Target: molybdopterin synthase catalytic subunit from a Chloroflexota bacterium.

Target sequence: MVTAKALDSSLIRSAVQTDESGAVIIFEGVVRNHHEGHSVVRLEYEAYVEMATTQILHVRDEILSTFREREVYEVMIQHRIGTLEIGDTSLIVAVSAAHRADAFEAALKAVDRVKETVPIWKKEWSADGAQWQEGLKPRP

Starting minibinder: SRENLSPEELRRIRERAVRELEEALRRGDPERAKRIMKELLRRGFAEELWMAQRAIVRKDPSKIERLKRAMDEALRELQ

A model of the two together, with the target as the first chain:
Amino acid sequence: MVTAKALDSSLIRSAVQTDESGAVIIFEGVVRNHHEGHSVVRLEYEAYVEMATTQILHVRDEILSTFREREVYEVMIQHRIGTLEIGDTSLIVAVSAAHRADAFEAALKAVDRVKETVPIWKKEWSADGAQWQEGLKPRP
Amino acid sequence: SRENLSPEELRRIRERAVRELEEALRRGDPERAKRIMKELLRRGFAEELWMAQRAIVRKDPSKIERLKRAMDEALRELQ
């Protein structure tokens, strides 16, 4: 899901759980007060909304397929767009699975695939101005 | 279409997109860049197109505004 509304991890936490689940992992991507040595005042995310929504669903289906035999039961992905302040949640990835190791691994892979493939531009605002950047980077 | 392609074939599409978009930018030809993007989008290669743009920008961040502009125009014209 792509939305301009504030993300609520408690709603997604309840929705991702199944009766078979022994583990639930919630990842929250949070806006920091700095990026690559620069002071950040706020972020703006801009998405090609229909394209980003389709790609998020593709990532979900990819993870469920990859982890099918490892009892990953559900993956939910939400990305916020628009203007975000420091401390706001920009991304939630929630995973339910039978076992914690598979839940952690699926969640990490899902986050990485979102950052690699979902078409969202990021603009960072500092005291000196704004610059467009690619979307969220995978870990260096 | 896309579902019938191997990972290797998808990689080739992405790598060709990188080369063609870089060449269009090098020539100062935003209309060619837009045309390349529209073709890939119509064929269902949105992921490969996005990954190609990221690869270009990662090597040379100064290209981000031209790619974003061409992509915005391509999407608008396909609506």

Every structure and binding outcome here comes from computation, and none has been measured.

## Leu41Thr

Leu41Thr, in the binder's second helix, leaves it an about equally good binder in the prediction. Leu41 rests against the target's Met51, which the shorter, more polar threonine only grazes, and binder Glu47 stops packing against target Gln55. These contacts appear to contribute little here. The starting design remains the template, the best design so far, on which each new variant is built.

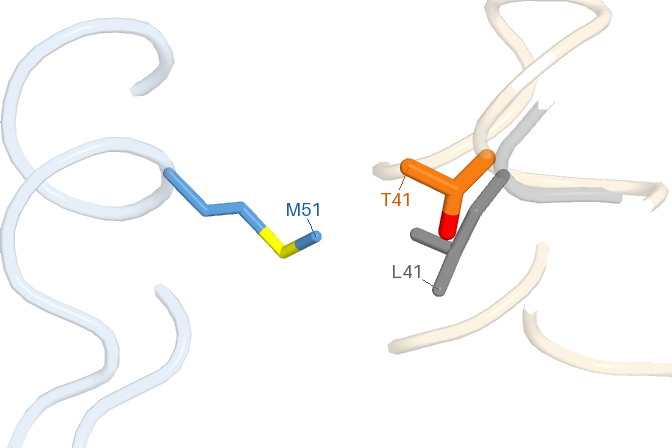
Leu41Thr beside target Met51, with the old side chain in gray, the new one in orange and target residues in blue. Each close-up shows one of several predicted models, with close polar atoms joined by dashes; the text follows the consensus of the predictions, so the two can differ.

## Trp50Tyr

Trp50Tyr, in the third helix, probably makes a worse binder, according to the prediction. Trp50 lies along the target stretch from Thr117 to Trp121 and hydrogen-bonds to the backbone of Val118. With tyrosine, the complex cannot be modelled with confidence, so the new contacts are unknown. A smaller ring with a differently placed donor plausibly cannot supply both the broad packing and the hydrogen bond. Trp50 stays.

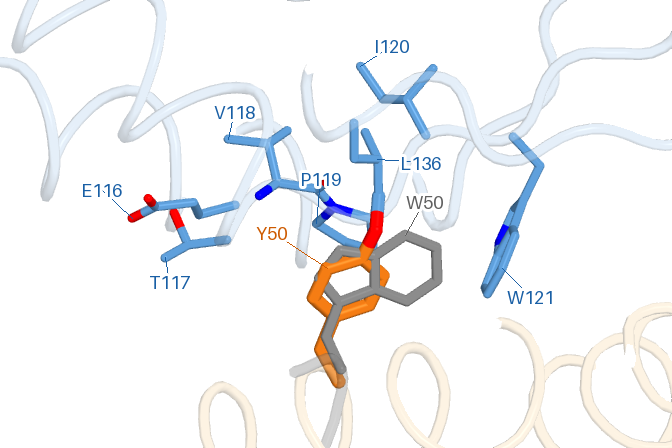
Trp50Tyr with target residues Glu116 to Trp121 and Leu136.

## Val57Ile

The computed consequence of Val57Ile, in the third helix, is a gain in complex formation. Val57 has no consistent contact with the target, whereas isoleucine reaches target Trp121 and Glu134. Binder Ile64 also picks up target Trp132, although binder Asp72 now sits near the like-charged target Glu46. The extra methylene likely fills space beside the tryptophan ring. This variant becomes the template.

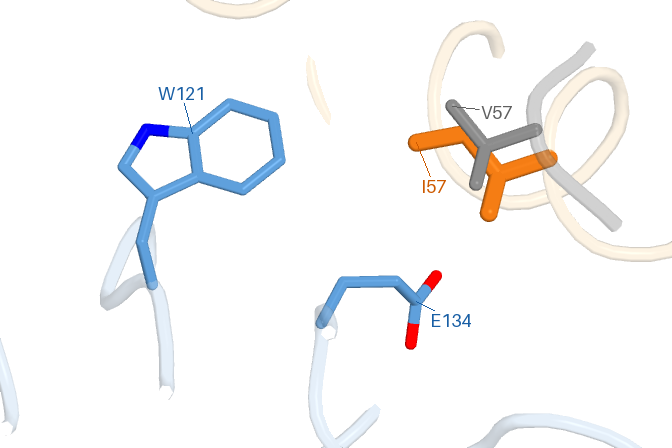
Val57Ile with target Trp121 and Glu134.

## Lys68Tyr

Judged against the template, Lys68Tyr, in the fourth helix, confers greatly diminished predicted binding. Lys68 forms a salt bridge with target Glu46 and lies against target Trp121 and Trp132, an arrangement suited to a long aliphatic stem with a charged tip. The tyrosine variant has no reliable placement on the target. Lost charge or added bulk could be responsible, and the mutation is dropped.

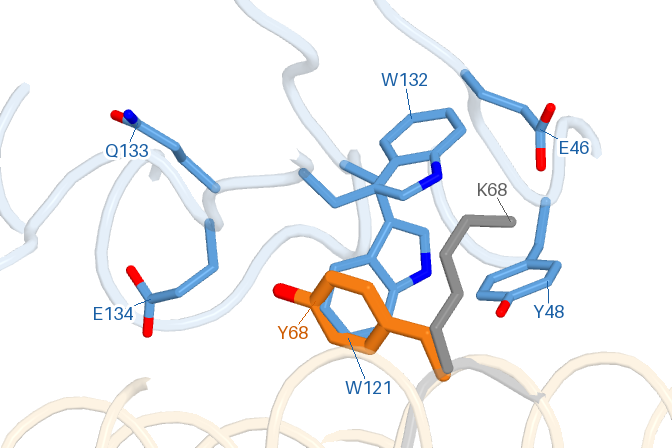
Lys68Tyr, overlaid on the template's pose, with target residues including Glu46, Trp121 and Trp132.

## Ala46Leu

Modelled engagement of the target intensifies with Ala46Leu, in the third helix. Alanine touches only target Met51, while leucine extends to Pro119 as well. Elsewhere, binder Arg54 loses its hydrogen bond to the target Glu116 backbone and its packing against Glu134, and binder Met71 leaves target Met51. Better coverage of the nonpolar methionine and proline seems to outweigh these losses. Leu46 joins the template.

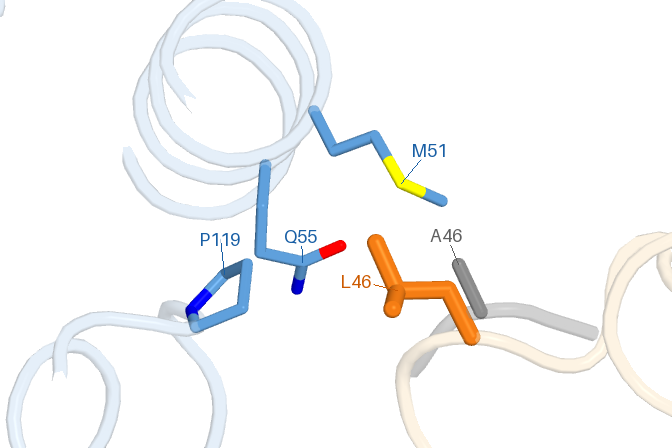
Ala46Leu with target Met51, Gln55 and Pro119.

## Leu46Ala and Ile64Lys

Leu46Ala together with Ile64Lys, in the fourth helix, is predicted to reduce affinity. The restored alanine gives up target Pro119 and only brushes Met51. Lys64 keeps isoleucine's contact with target Trp121, loses Trp132 and Gln133, and adds a hydrogen bond to the Lys122 backbone. Binder Pro61 and Met71 gain contacts with target Leu136 and Met51, respectively. Undoing the helpful leucine could explain the result, but the lysine's own effect cannot be separated out. Neither mutation is kept.

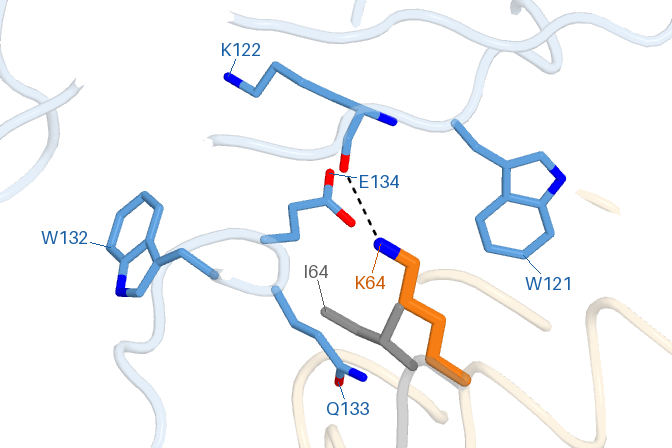
Ile64Lys with target Trp121, Lys122 and Trp132 to Glu134.

## Ile64Phe

Ile64Phe is expected to leave a much weaker binder. Ile64 sits against target Trp121, Trp132 and Gln133, but phenylalanine retains only Trp121, and binder Leu46 loses target Pro119. The rigid ring may fit poorly beside these target residues and disturb packing farther away. The template is unchanged.

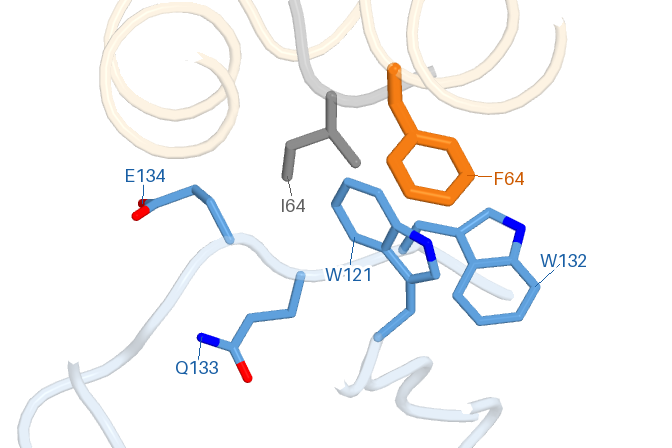
Ile64Phe with target Trp121 and Trp132 to Glu134.

## Lys68Met

Lys68Met probably gives a far worse binder, as modelled, and its bound position is uncertain. Methionine resembles the flexible stem that lysine lays against target Trp121 and Trp132, but it cannot form the salt bridge to target Glu46. Since a side chain of similar shape fares so poorly, charge looks more important than bulk. Lys68 is retained.

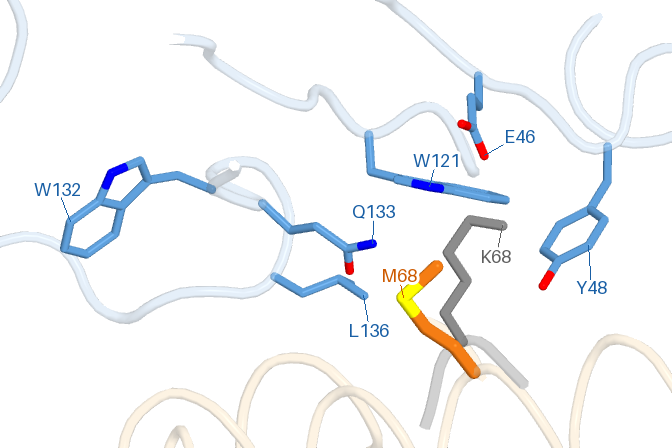
Lys68Met with target residues including Glu46, Tyr48, Trp121 and Trp132.

## Ile64Tyr

For Ile64Tyr, the predicted consequence is a loss in complex formation. Tyrosine keeps isoleucine's contacts with target Trp121 and Gln133 but not Trp132. The setback is smaller than with phenylalanine, perhaps because the hydroxyl better suits the polar groups nearby. Neither ring matches isoleucine, which stays in the template.

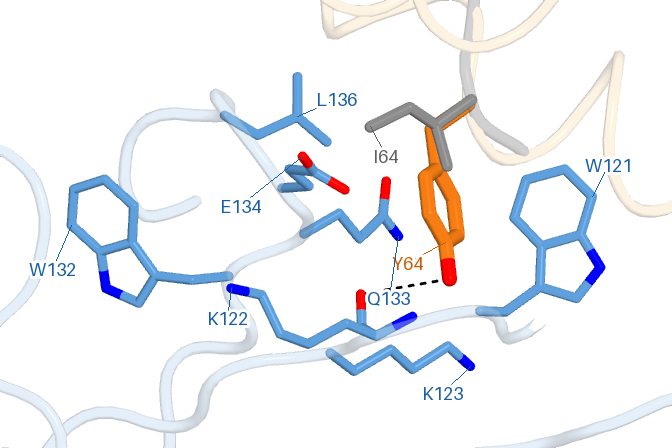
Ile64Tyr with target residues including Trp121, Trp132 and Gln133.

## Asp72Glu

Relative to the template, Asp72Glu, in the fourth helix, sharply diminishes computed binding. Asp72 packs against target Tyr48 and hydrogen-bonds to it. Glutamate keeps the packing but loses the bond, and it remains close to the negative target Glu46. Hydrogen bonds from binder Trp50 to target Val118 and from binder Glu47 to target Gln55 also disappear.

New polar contacts from binder Arg54, Arg58 and Gln79 to target Glu116, Glu134 and Glu50, respectively, do not compensate. The charge is the same, so the extra length likely misplaces the carboxylate. Asp72 stays.

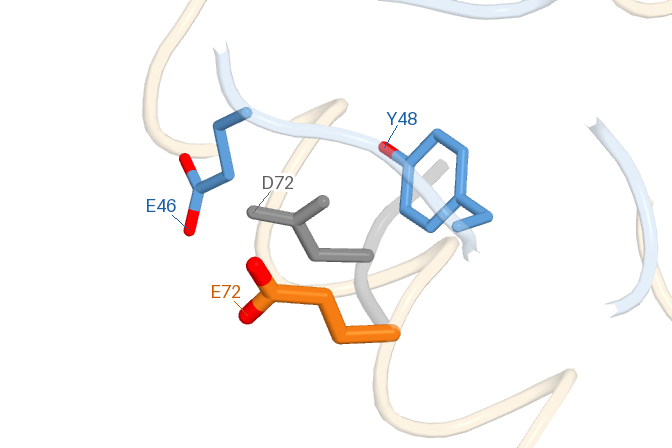
Asp72Glu with target Glu46 and Tyr48.

## Leu46Phe

Predicted engagement wanes with Leu46Phe. Phenylalanine keeps leucine's contacts with target Met51 and Pro119 and adds Gln55, while binder Arg54 gains hydrogen bonds to the target backbone at Glu116 and Leu136. However, binder Glu47 loses its hydrogen bond to Gln55. The ring may crowd that glutamine, so touching more of the target need not mean a better fit. Leu46 is kept.

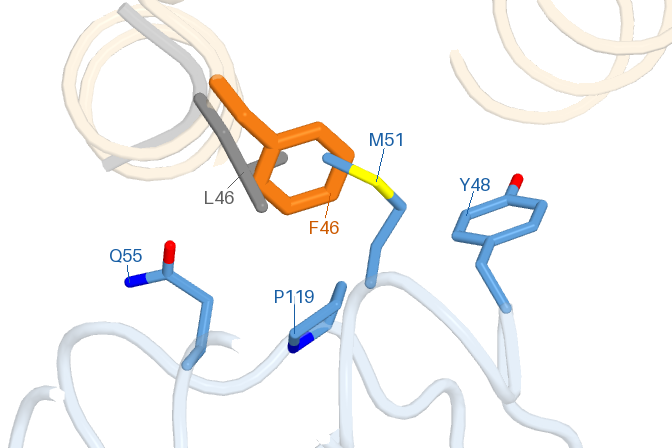
Leu46Phe with target Tyr48, Met51, Gln55 and Pro119.

## Lys68Ile

Lys68Ile is predicted to be a strongly affinity-reducing mutation, and no trustworthy pose emerges. Short, branched isoleucine cannot replace lysine's salt bridge with target Glu46 and may reach Trp121 and Trp132 less well. Aromatic, flexible and branched replacements have now all fared badly, which points to their shared lack of positive charge. The template keeps Lys68.

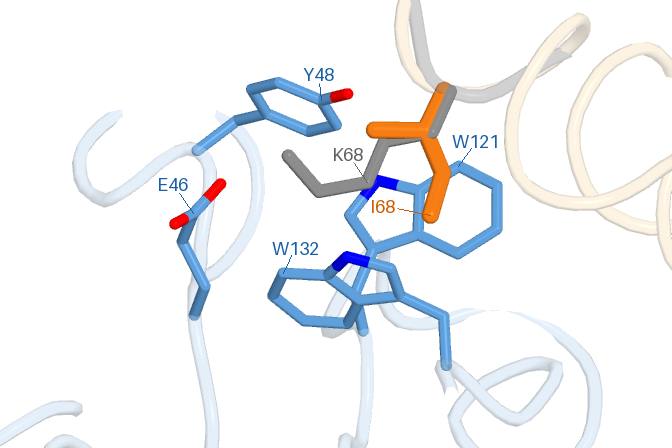
Lys68Ile, superposed on the template's pose, with target Glu46, Tyr48, Trp121 and Trp132.

## Met51Phe

Met51Phe, in the binder's third helix, leaves it a weaker binder in the model. The methionine leans on target Thr117, whereas phenylalanine finds no lasting contact. A flexible chain can probably settle against this helical part of the target where a stiff ring cannot. The mutation is not carried forward.

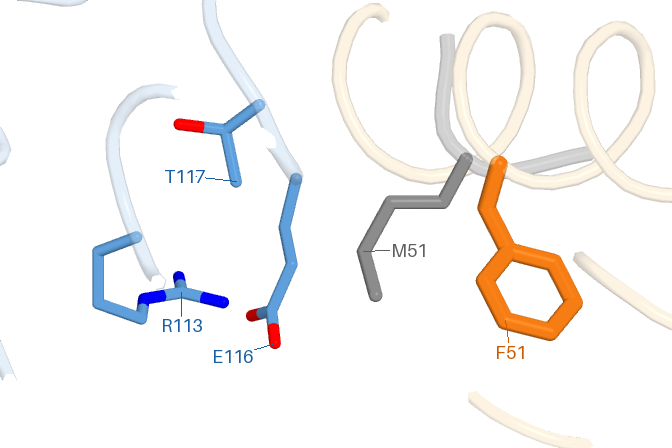
Binder Met51Phe with target Arg113, Glu116 and Thr117.

## Gln53Met and Ile64Gln

Gln53Met, in the third helix, combined with Ile64Gln probably yields a better binder, by prediction. Gln53 only skims target Trp121, while methionine packs against it. Gln64 keeps Trp121 and trades isoleucine's contacts with target Trp132 and Gln133 for a hydrogen bond to the Lys122 backbone. Binder Leu46 loses target Pro119.

Methionine suits an aromatic face, and an amide suits the exposed backbone of a strand, but neither mutation is tried alone, so the credit cannot be divided. Both enter the template.

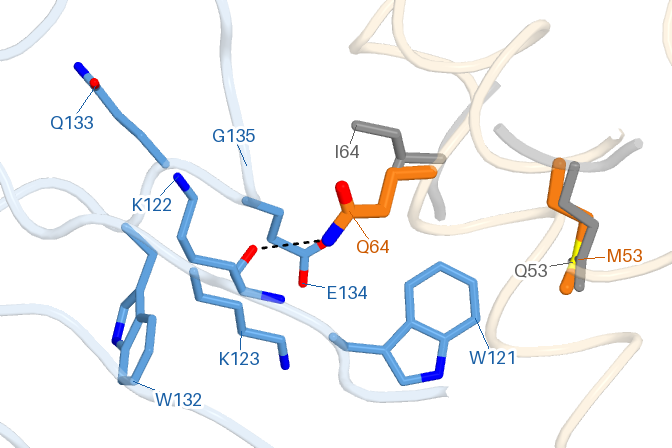
Gln53Met and Ile64Gln with target Trp121 to Lys123 and Trp132 to Gly135.

## Gln64Phe

Gln64Phe brings a computed loss in complex formation. Phenylalanine still touches target Trp121 but cannot make glutamine's hydrogen bond to the Lys122 backbone. The binder shifts: its Met53 and Ile57 come off Trp121, and its Trp50 leaves target Ile120, although its Met71 regains target Met51. As before, a ring at this position appears to unsettle the surrounding fit. Gln64 remains.

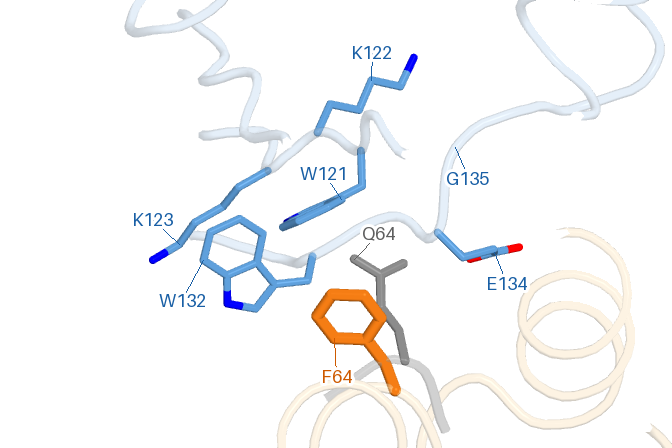
Gln64Phe with target residues including Trp121, Lys122 and Trp132.

## Leu75Ser

Against the template, Leu75Ser, in the fourth helix, confers improved predicted binding. Leu75 contacts target Tyr48 and Met51, while serine touches only Tyr48. Binder Leu41 and Leu46 regain target Met51 and Pro119, respectively, and binder Met53 loses target Trp121. A smaller residue may let the neighboring helices settle closer, though the contacts do not clearly explain the gain. Ser75 is kept.

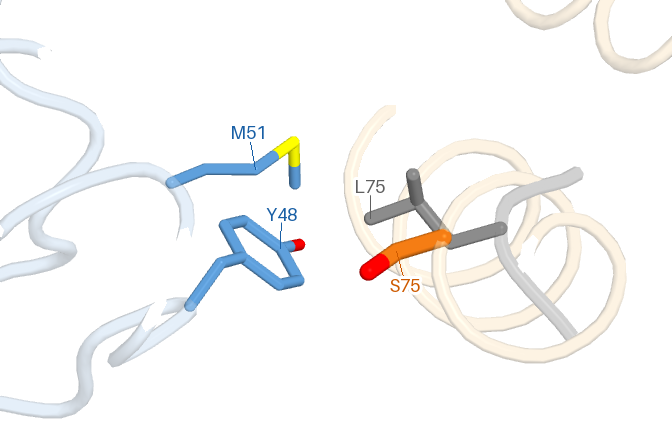
Leu75Ser with target Tyr48 and Met51.

## What the target favors

The best design carries Ala46Leu, Gln53Met, Val57Ile, Ile64Gln and Leu75Ser. It is predicted to bind far better than the starting design, with a confidently modelled interface.

Final sequence: SRENLSPEELRRIRERAVRELEEALRRGDPERAKRIMKELLRRGFLEELWMAMRAIIRKDPSKQERLKRAMDEASRELQ

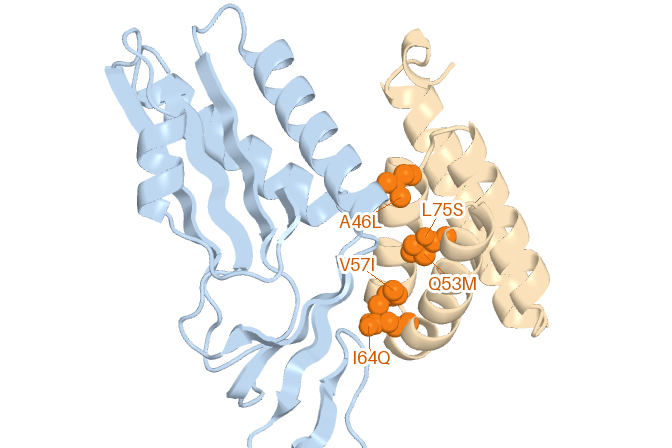
The final complex, with the target in pale blue, the binder in pale orange and the side chains that differ from the start as orange spheres.

The predictions favor an interface carried by the binder's third and fourth helices. They call for tryptophan at 50, spanning target Thr117 to Trp121 and bonding to the Val118 backbone, a positive lysine at 68 facing target Glu46, and a short aspartate at 72 bonding to target Tyr48. Binder Glu47, never mutated, pairs with target Arg113 and Gln55.

Around these, medium-sized nonpolar side chains do well: leucine at 46 over target Met51 and Pro119, methionine at 51 on target Thr117, and isoleucine at 57 on target Trp121. Position 75 prefers serine to leucine, and position 41 tolerates threonine. Gln64 and Met53 are supported only as a pair, and the final model retains neither the former's hydrogen bond nor the latter's packing.

The predictions argue against aromatic rings at binder positions 46, 51 and 64, tyrosine at 50, uncharged residues at 68, and a longer acid at 72.